Interviewer: The target is an MPN domain-containing protein from Pseudomonas, possibly a single domain of it: MFIESVDNPNVFQLLGDTVTADEIIEAAKEIINKRFAKGARFDSPDRARHFFKFKLGEKDREVFGVAYLDAQHRLIAFEELFAGGHQHVGVHPGVVAKRALQHNAPKVILAHNHPSGDCSPSPEDLTMTESLKQALMLVEVTLIDHIIVGKQCYSMCDNGQI

The starting design is an 84-residue minibinder: SDPRDAWLSPEERREKRADQRRARMYFRVLQGLLALLDEMDRLGGRPASPDADRAISLGHDMILDPKNPDEAAREFLAIVARMQ

The predicted pose of the binder on its target:
């Protein structure tokens, strides 16, 4: 059964008494996903943090994603690179650079989650991030930040590591 | 009410009512979350307050945490109540 938007895309009402709790959760996921697709602008670290928490926040394994942004920090695309254990071997700077150019994205934000809930960066996270930053600079793509999603979020930029 | 409730066992009716209470709670959280996100957008991407920021995070937790969405939902509503 439905939640229906009428004259305001952010105002909804329940249609009847038969909507289950699980149906509300599934509708909520769809509504929030659609909102992020509608011109998400990454013009503050707080907005970026909420976006990545939503996209990666409860993954049961480590997943890396890249937000490709235009010059005005609008989201062009979000792509999961691939899933694997804790390894960063699969984040290939050349692949990210290629995808950024294919999207015409001058800016990117890298993110990944820690299923443990601890959002502290590993030494491998820092090394991989520096490698990616250098590779992207060669093709004039700016790595704005690397966000680690756990129970909270960690920004490498906010901590002076980018 | 649903006229088919007369065909449910007492246990089934209790479960349906409990689920309806949860559904209404989750719906209130969703409406509040959307309002907080709209406000954040109007403020250039900044939450209006630390309470708003935490409430947004709890709203996402309810949607994403299939094991304990009720705890996140209750805390969300408590925070929103304090904001008014």
């Amino acid at each position: 059964m439905f939640i229906e938007s009428v004259d305001n895309p952010n105002v909804f009402q329940l249609l009847g008494d038969t909507v289950t709790a699980d149906e509300i959760i599934e509708a909520a996921k769809e509504i929030i996903n659609k909102r992020f697709a509608k011109g998400a602008r990454f013009d503050s670290p707080d907005r970026a943090r909420h976006f990545f928490k939503f996209k990666l926040g409860e993954k049961d394994r480590e997943v890396f994603g890249v937000a490709y942004l235009d010059a005005q920090h609008r989201l062009i695309a979000f792509e999961e690179l691939f899933a694997g254990g804790h390894q960063h071997v699969g984040v290939h700077p050349g692949v990210v650079a290629k995808r950024a150019l294919q999207h015409n994205a001058p800016k990117v934000i890298l993110a990944h989650n820690h299923p443990s809930g601890d959002c502290s960066p590993s030494p491998e996270d820092l090394t991989m991030t520096e490698s990616l930053k250098q590779a992207l600079m060669l093709v004039e793509v700016t790595l704005i930040d690397h966000i680690i999603v756990g129970k909270q979020c960690y920004s490498m930029c906010d901590n002076g590591q980018i | 009410s649903d006229p088919r409730d007369a065909w449910l066992s007492p246990e089934e009716r209790r479960e349906k009512r409990a689920d309806q209470r949860r559904a209404r709670m989750y719906f209130r959280v969703l409406q509040g979350l959307l309002a907080l996100l709209d406000e954040m957008d109007r403020l250039g991407g900044r939450p209006a307050s630390p309470d708003a920021d935490r409430a947004i995070s709890l709203g996402h937790d309810m949607i994403l945490d299939p094991k304990n969405p009720d705890e996140a939902a209750r805390e969300f509503l408590a925070i929103v109540a304090r904001m008014q």

Designer: All structures and outcomes here are computed predictions, not laboratory measurements.

Interviewer: What does Phe27Leu do, in the binder's second helix?

Designer: Predicted binding is about the same, so the starting design remains the running best. Phe27 lies against the target's Phe12, Gln13, Leu14 and Ile24, whereas leucine meets Phe2. This largely hydrophobic patch seems not to require an aromatic partner.

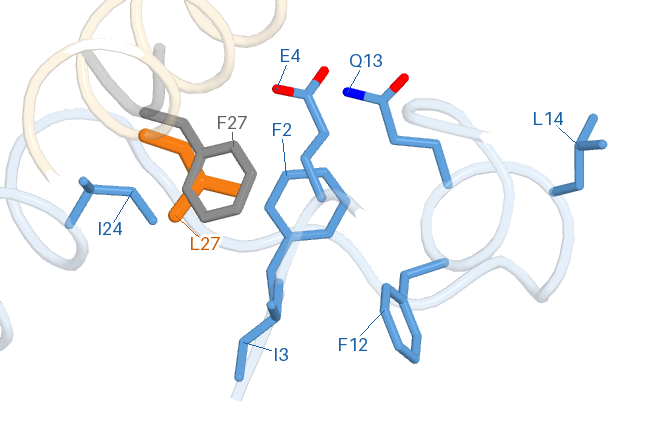
Phe27Leu near the target's Phe2, Phe12, Leu14 and Ile24, with the old side chain gray, the new one orange and target residues blue. Throughout, dashed lines are the polar contacts of just the one model drawn; the discussion ignores those that don't recur across predictions.

Interviewer: And Gln20Glu, earlier in that helix?

Designer: Predicted affinity hardly moves, and Gln20 stays. Its amide hydrogen-bonds to the backbone of the target's Asp17, which glutamate only grazes. The binder's Gln31 also loses its bond to the target's Phe12 backbone, so neither bond looks essential.

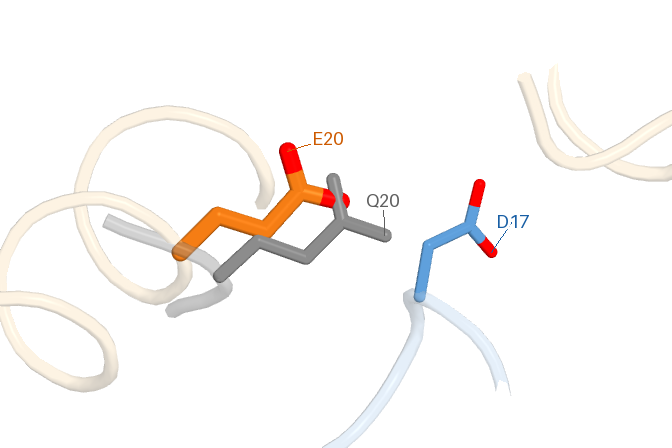
Gln20Glu beside the target's Asp17.

Interviewer: How about Tyr26Phe + Gly44Ser + Met62Phe?

Designer: Predicted binding is far weaker, and the mutant is dropped. In the running best, Tyr26 rests on the target's Ala21, Ile24 and Ile25, Met62 in the third helix also meets Ile25, and Gly44 sits in a loop at the interface's edge. The mutant cannot be placed reliably on the target, and no single change can be blamed.

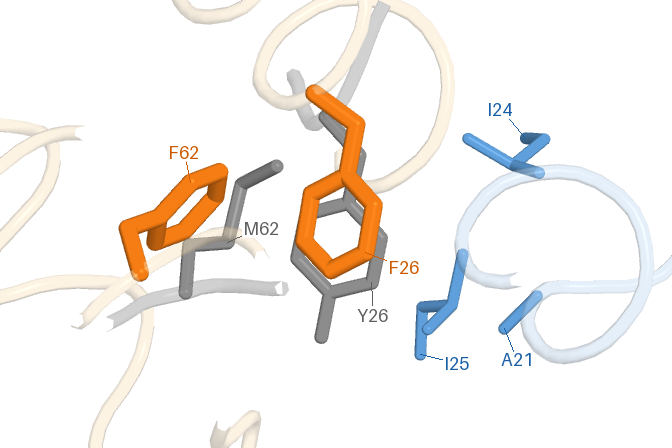
Tyr26Phe and Met62Phe near the target's Ala21, Ile24 and Ile25.

Interviewer: What happens with Met40Tyr, late in the second helix?

Designer: It lowers predicted affinity and is not kept. Met40 touches the target's His50. Tyrosine does too, while also leaning on the target's Arg47 and hydrogen-bonding to its backbone. Those added contacts don't explain the loss, though the ring may be too bulky here.

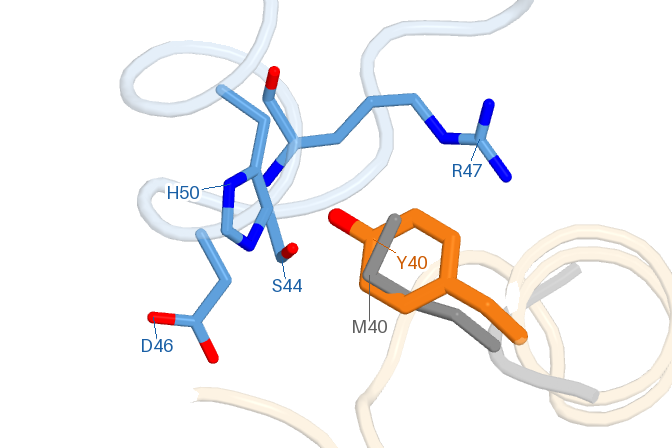
Met40Tyr near the target's Arg47 and His50.

Interviewer: Does Leu30Ile make a difference?

Designer: Predicted binding is essentially unchanged, so Leu30 remains. Leucine contacts the target's Ala28, and isoleucine adds Ile24, but the binder's Phe27 loses Ile24 and Gln13. The gain and losses may cancel.

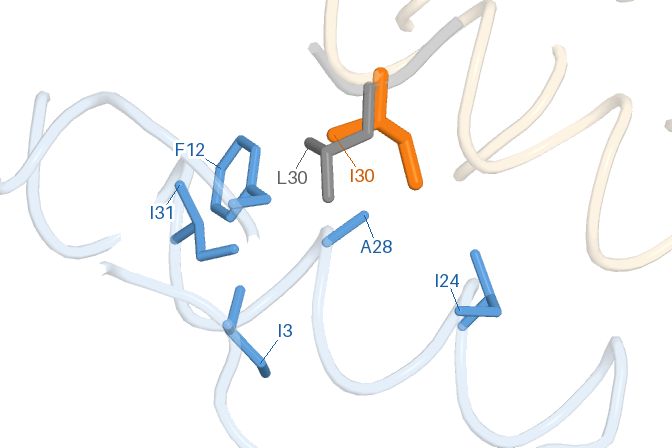
Leu30Ile near the target's Ile24 and Ala28.

Interviewer: What about Ser57Asp + Pro69Arg?

Designer: Predicted binding is stronger, and this mutant becomes the running best. Ser57, in the third helix, only brushes the target's His50 and Lys53. Aspartate forms a salt bridge with the target's Arg49 and a hydrogen bond to His50, suiting that basic surface. In the fourth helix, Pro69 has no lasting contact, while arginine reaches the target's Ile25. Either change, or both, could be responsible.

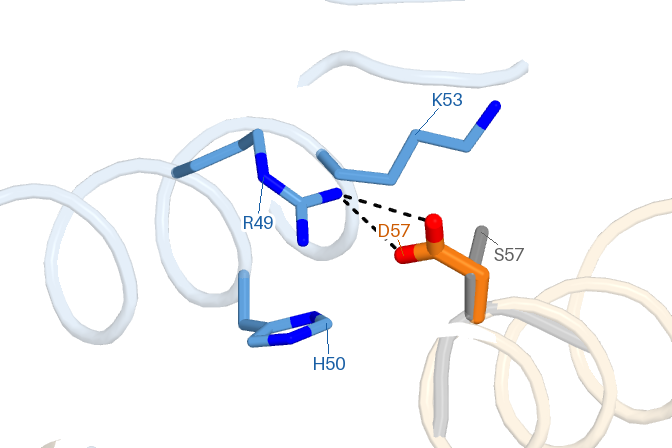
Ser57Asp near the target's Arg49, His50 and Lys53.

Interviewer: On that background, what does Phe27Leu + His60Leu give?

Designer: Similar predicted affinity, so neither change is adopted. Leu27 touches the target's Phe12 and Leu14, where phenylalanine touches Phe2, Phe12 and Gln13. In the third helix, His60 meets the target's Phe36 and Phe54, while leucine meets His50, Lys53 and Phe54. The binder's Leu30 and Leu34 also reach the target's Ile32, with no net benefit.

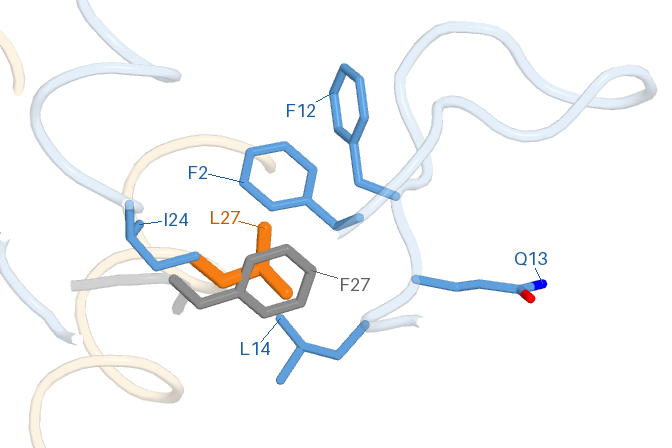
Phe27Leu near the target's Phe2, Phe12, Gln13 and Leu14.

Interviewer: And Pro47Gly + Asp53Ser + His60Met?

Designer: Predicted binding stays level, and the running best stands. Glycine gives up the loop proline's contact with the target's Asp46. Ser53 trades a salt bridge to the target's Arg49 for a hydrogen bond and loses the bond to His50, but removes a negative charge near Asp46. Met60 spreads across the target's Ile32, Phe36, Lys53 and Phe54. These effects may offset one another.

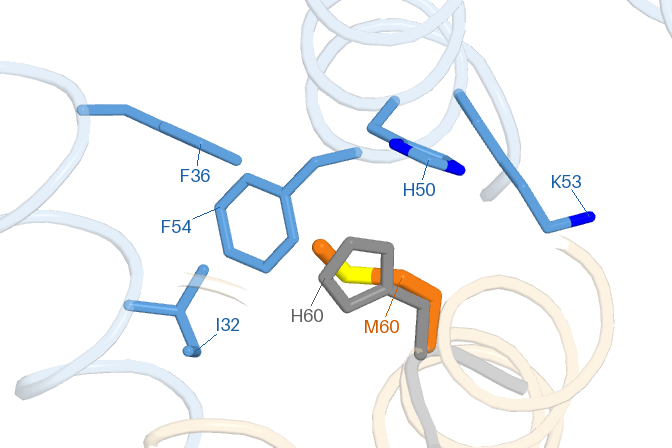
His60Met near the target's Ile32, Phe36, Lys53 and Phe54.

Interviewer: How does Leu33Phe + Leu34Phe + Asp53Glu fare?

Designer: Predicted affinity is lower, so it is set aside. In the second helix, Phe33 keeps leucine's contact with the target's Ile32, and Phe34 keeps Ile31 and adds Ile32. Glu53 still pairs with the target's Arg49, but the binder's positions 53 and 57 both lose their hydrogen bonds to His50. Crowding by the rings or those lost bonds could account for it.

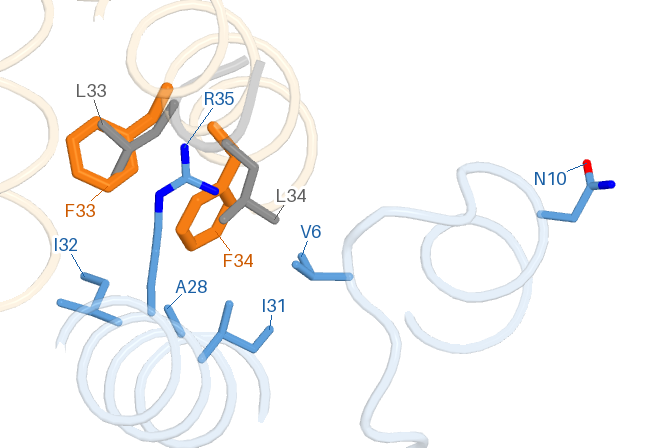
Leu33Phe and Leu34Phe near the target's Ile31 and Ile32.

Interviewer: What comes of Phe27Leu + Met40Ala + Ala48Ile?

Designer: Predicted affinity is higher, and all three changes enter the running best. Leu27 again meets the target's Phe12 and Leu14. Ala40 gives up methionine's contact with the target's His50, but its backbone hydrogen-bonds to Arg47. Where Ala48 has no steady partner, isoleucine lies against the target's Asp46 and bonds to it through its own backbone.

The backbones of the binder's Gly44 and Arg46 now also bond to the target's Arg47, while the binder's Asp41 loses its salt bridge there. Phe27Leu alone is neutral on the starting design, so I suspect a better seated loop, though no mutant isolates the other changes.

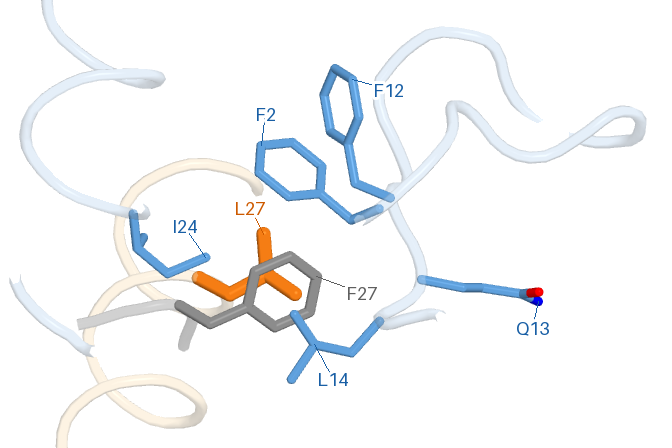
Phe27Leu near the target's Phe2, Phe12 and Leu14.

Interviewer: Within that loop, what does Pro47Tyr do?

Designer: It makes predicted binding far weaker, so Pro47 stays. Proline only skims the target's Ser44 and Asp46, and tyrosine finds no stable partner. Yet the backbone bonds from the binder's Gly44, Arg46 and Ile48 disappear. Proline probably helps shape this version of the loop, although the mutant carrying glycine here holds level with the earlier loop.

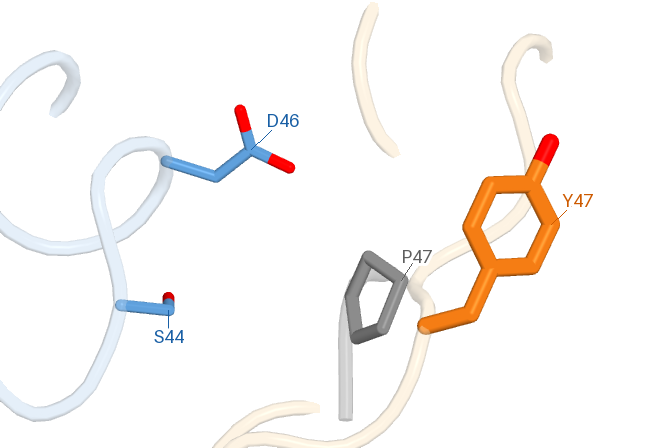
Pro47Tyr near the target's Ser44 and Asp46.

Interviewer: And Asp19Trp + Met62Lys + Ile63Phe?

Designer: Predicted affinity is much lower, and the mutant is discarded. In the running best, Asp19 touches the target's Thr20 and hydrogen-bonds to Ala21's backbone, Met62 meets Ile25, and Ile63 meets Ala28, Lys29 and Phe54. The mutant has no trustworthy bound structure. Added bulk or a charge beside hydrophobic surface might be the trouble, but the changes cannot be separated.

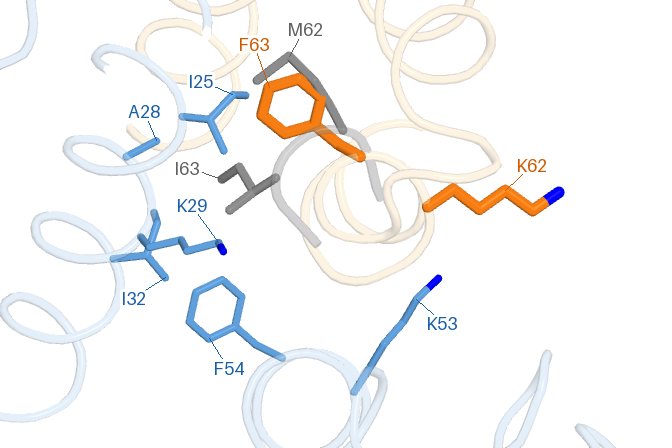
Met62Lys and Ile63Phe, laid onto the earlier design's pose, near the target's Ile25, Ala28, Lys29 and Phe54.

Interviewer: What about Tyr26Trp?

Designer: Predicted binding weakens sharply, and tyrosine is retained. Tryptophan meets the same target residues, Ala21, Ile24 and Ile25. However, the binder's Asp19 loses its hold on Thr20 and Ala21, and its Ala23 leaves Ala21, despite a new salt bridge from its Arg22 to the target's Asp22. The larger ring may displace this end of the helix.

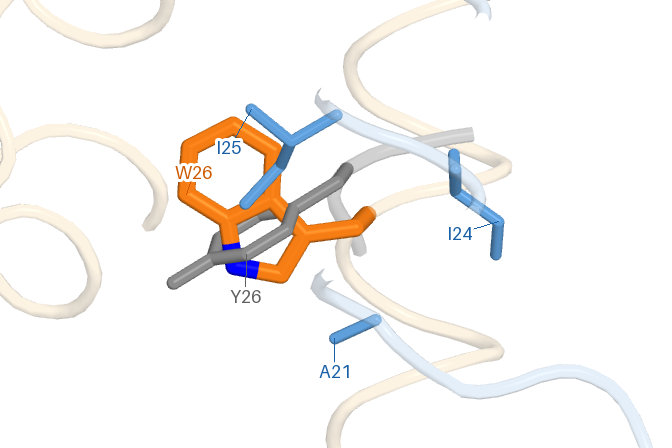
Tyr26Trp near the target's Ala21, Ile24 and Ile25.

Interviewer: What does His60Leu do by itself?

Designer: Predicted binding is stronger, giving a new running best. Histidine here touches the target's His50 and Phe54, and leucine adds Lys53. The binder's Leu30 and Leu34 gain the target's Ile32, while its Asp57 moves from His50 to Lys53. Leucine plausibly suits the aromatic ring and lysine's hydrocarbon stem. The earlier mutants with leucine or methionine here show no gain, so the benefit appears to depend on context.

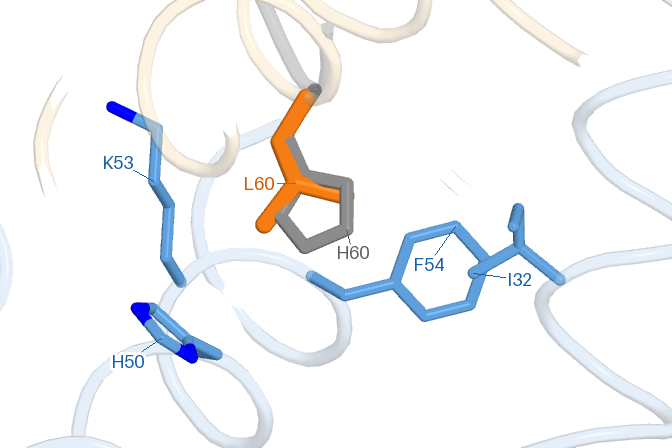
His60Leu near the target's His50, Lys53 and Phe54.

Interviewer: And Leu64Pro, a helical turn further along?

Designer: Predicted affinity falls steeply, so Leu64 is kept. Leucine lies against the target's Lys53, Phe54 and Glu58, and proline retains only Glu58. Lacking a backbone amide hydrogen, proline may also distort the helix. The binder's Asp61 and Asp65 end up near the like-charged Glu58, and its loop loses bonds to the target's Arg47.

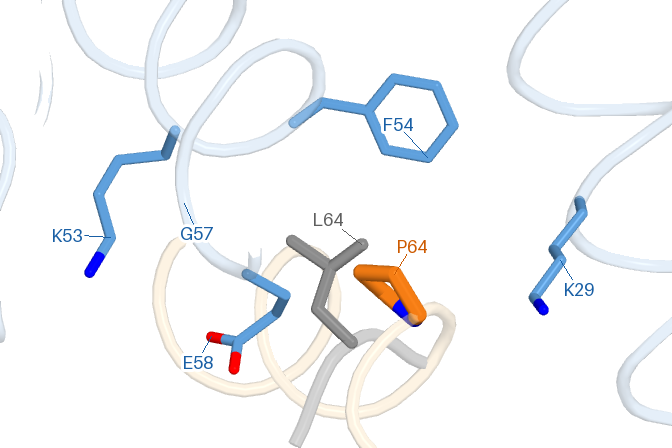
Leu64Pro near the target's Lys53, Phe54 and Glu58.

Interviewer: How does Leu33Met turn out?

Designer: There is no real shift in predicted binding, and Leu33 stays. Both side chains touch the target's Ile32, which seems to accept either flexible hydrophobic partner.

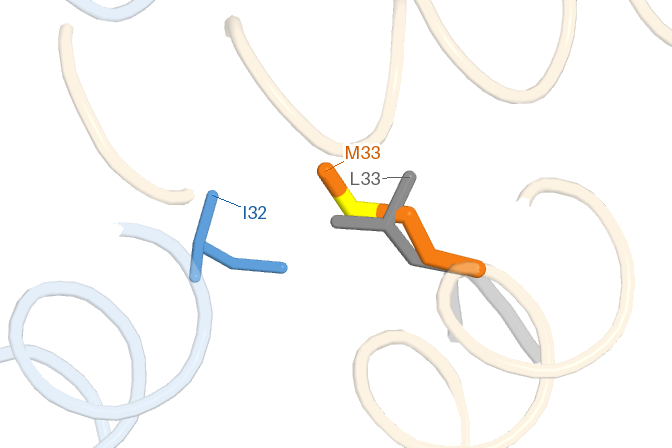
Leu33Met beside the target's Ile32.

Interviewer: Which design is best overall?

Designer: The one carrying Phe27Leu + Met40Ala + Ala48Ile + Ser57Asp + His60Leu + Pro69Arg. Its interface is confidently modelled, and its predicted binding is far stronger than the starting design's: SDPRDAWLSPEERREKRADQRRARMYLRVLQGLLALLDEADRLGGRPISPDADRAIDLGLDMILDPKNRDEAAREFLAIVARMQ

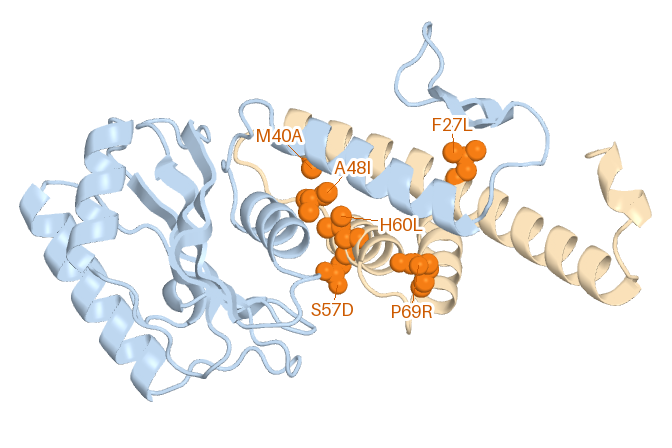
The final complex, with the target pale blue, the binder pale orange and side chains that differ from the start as orange spheres.

Interviewer: What does this target want from a binder?

Designer: The predictions favor moderately sized hydrophobic side chains along the core. The binder's Tyr26, Met62 and Ile63 cover the target's helix from Ala21 to Lys29. Its leucines at 27, 30, 33 and 34 cover the surface around the target's Phe12 and Ile32, with room for similar residues at 27, 30 and 33. Leucines at 60 and 64 face the target's Lys53 and Phe54.

Around that core, they favor binder aspartates at 38 and 41 for the target's Arg35, and at 53, 57 and 61 for its Arg49 and Lys53, though most are not tested individually. They also favor a loop whose backbone bonds to the target's Asp46 and Arg47, as modelled with the binder's Ala40, Pro47 and Ile48.

They argue against tryptophan at binder position 26, tyrosine at 40 or 47, and proline at 64. A larger side chain can keep or add contacts and still lower predicted affinity, so watch what its neighbors lose.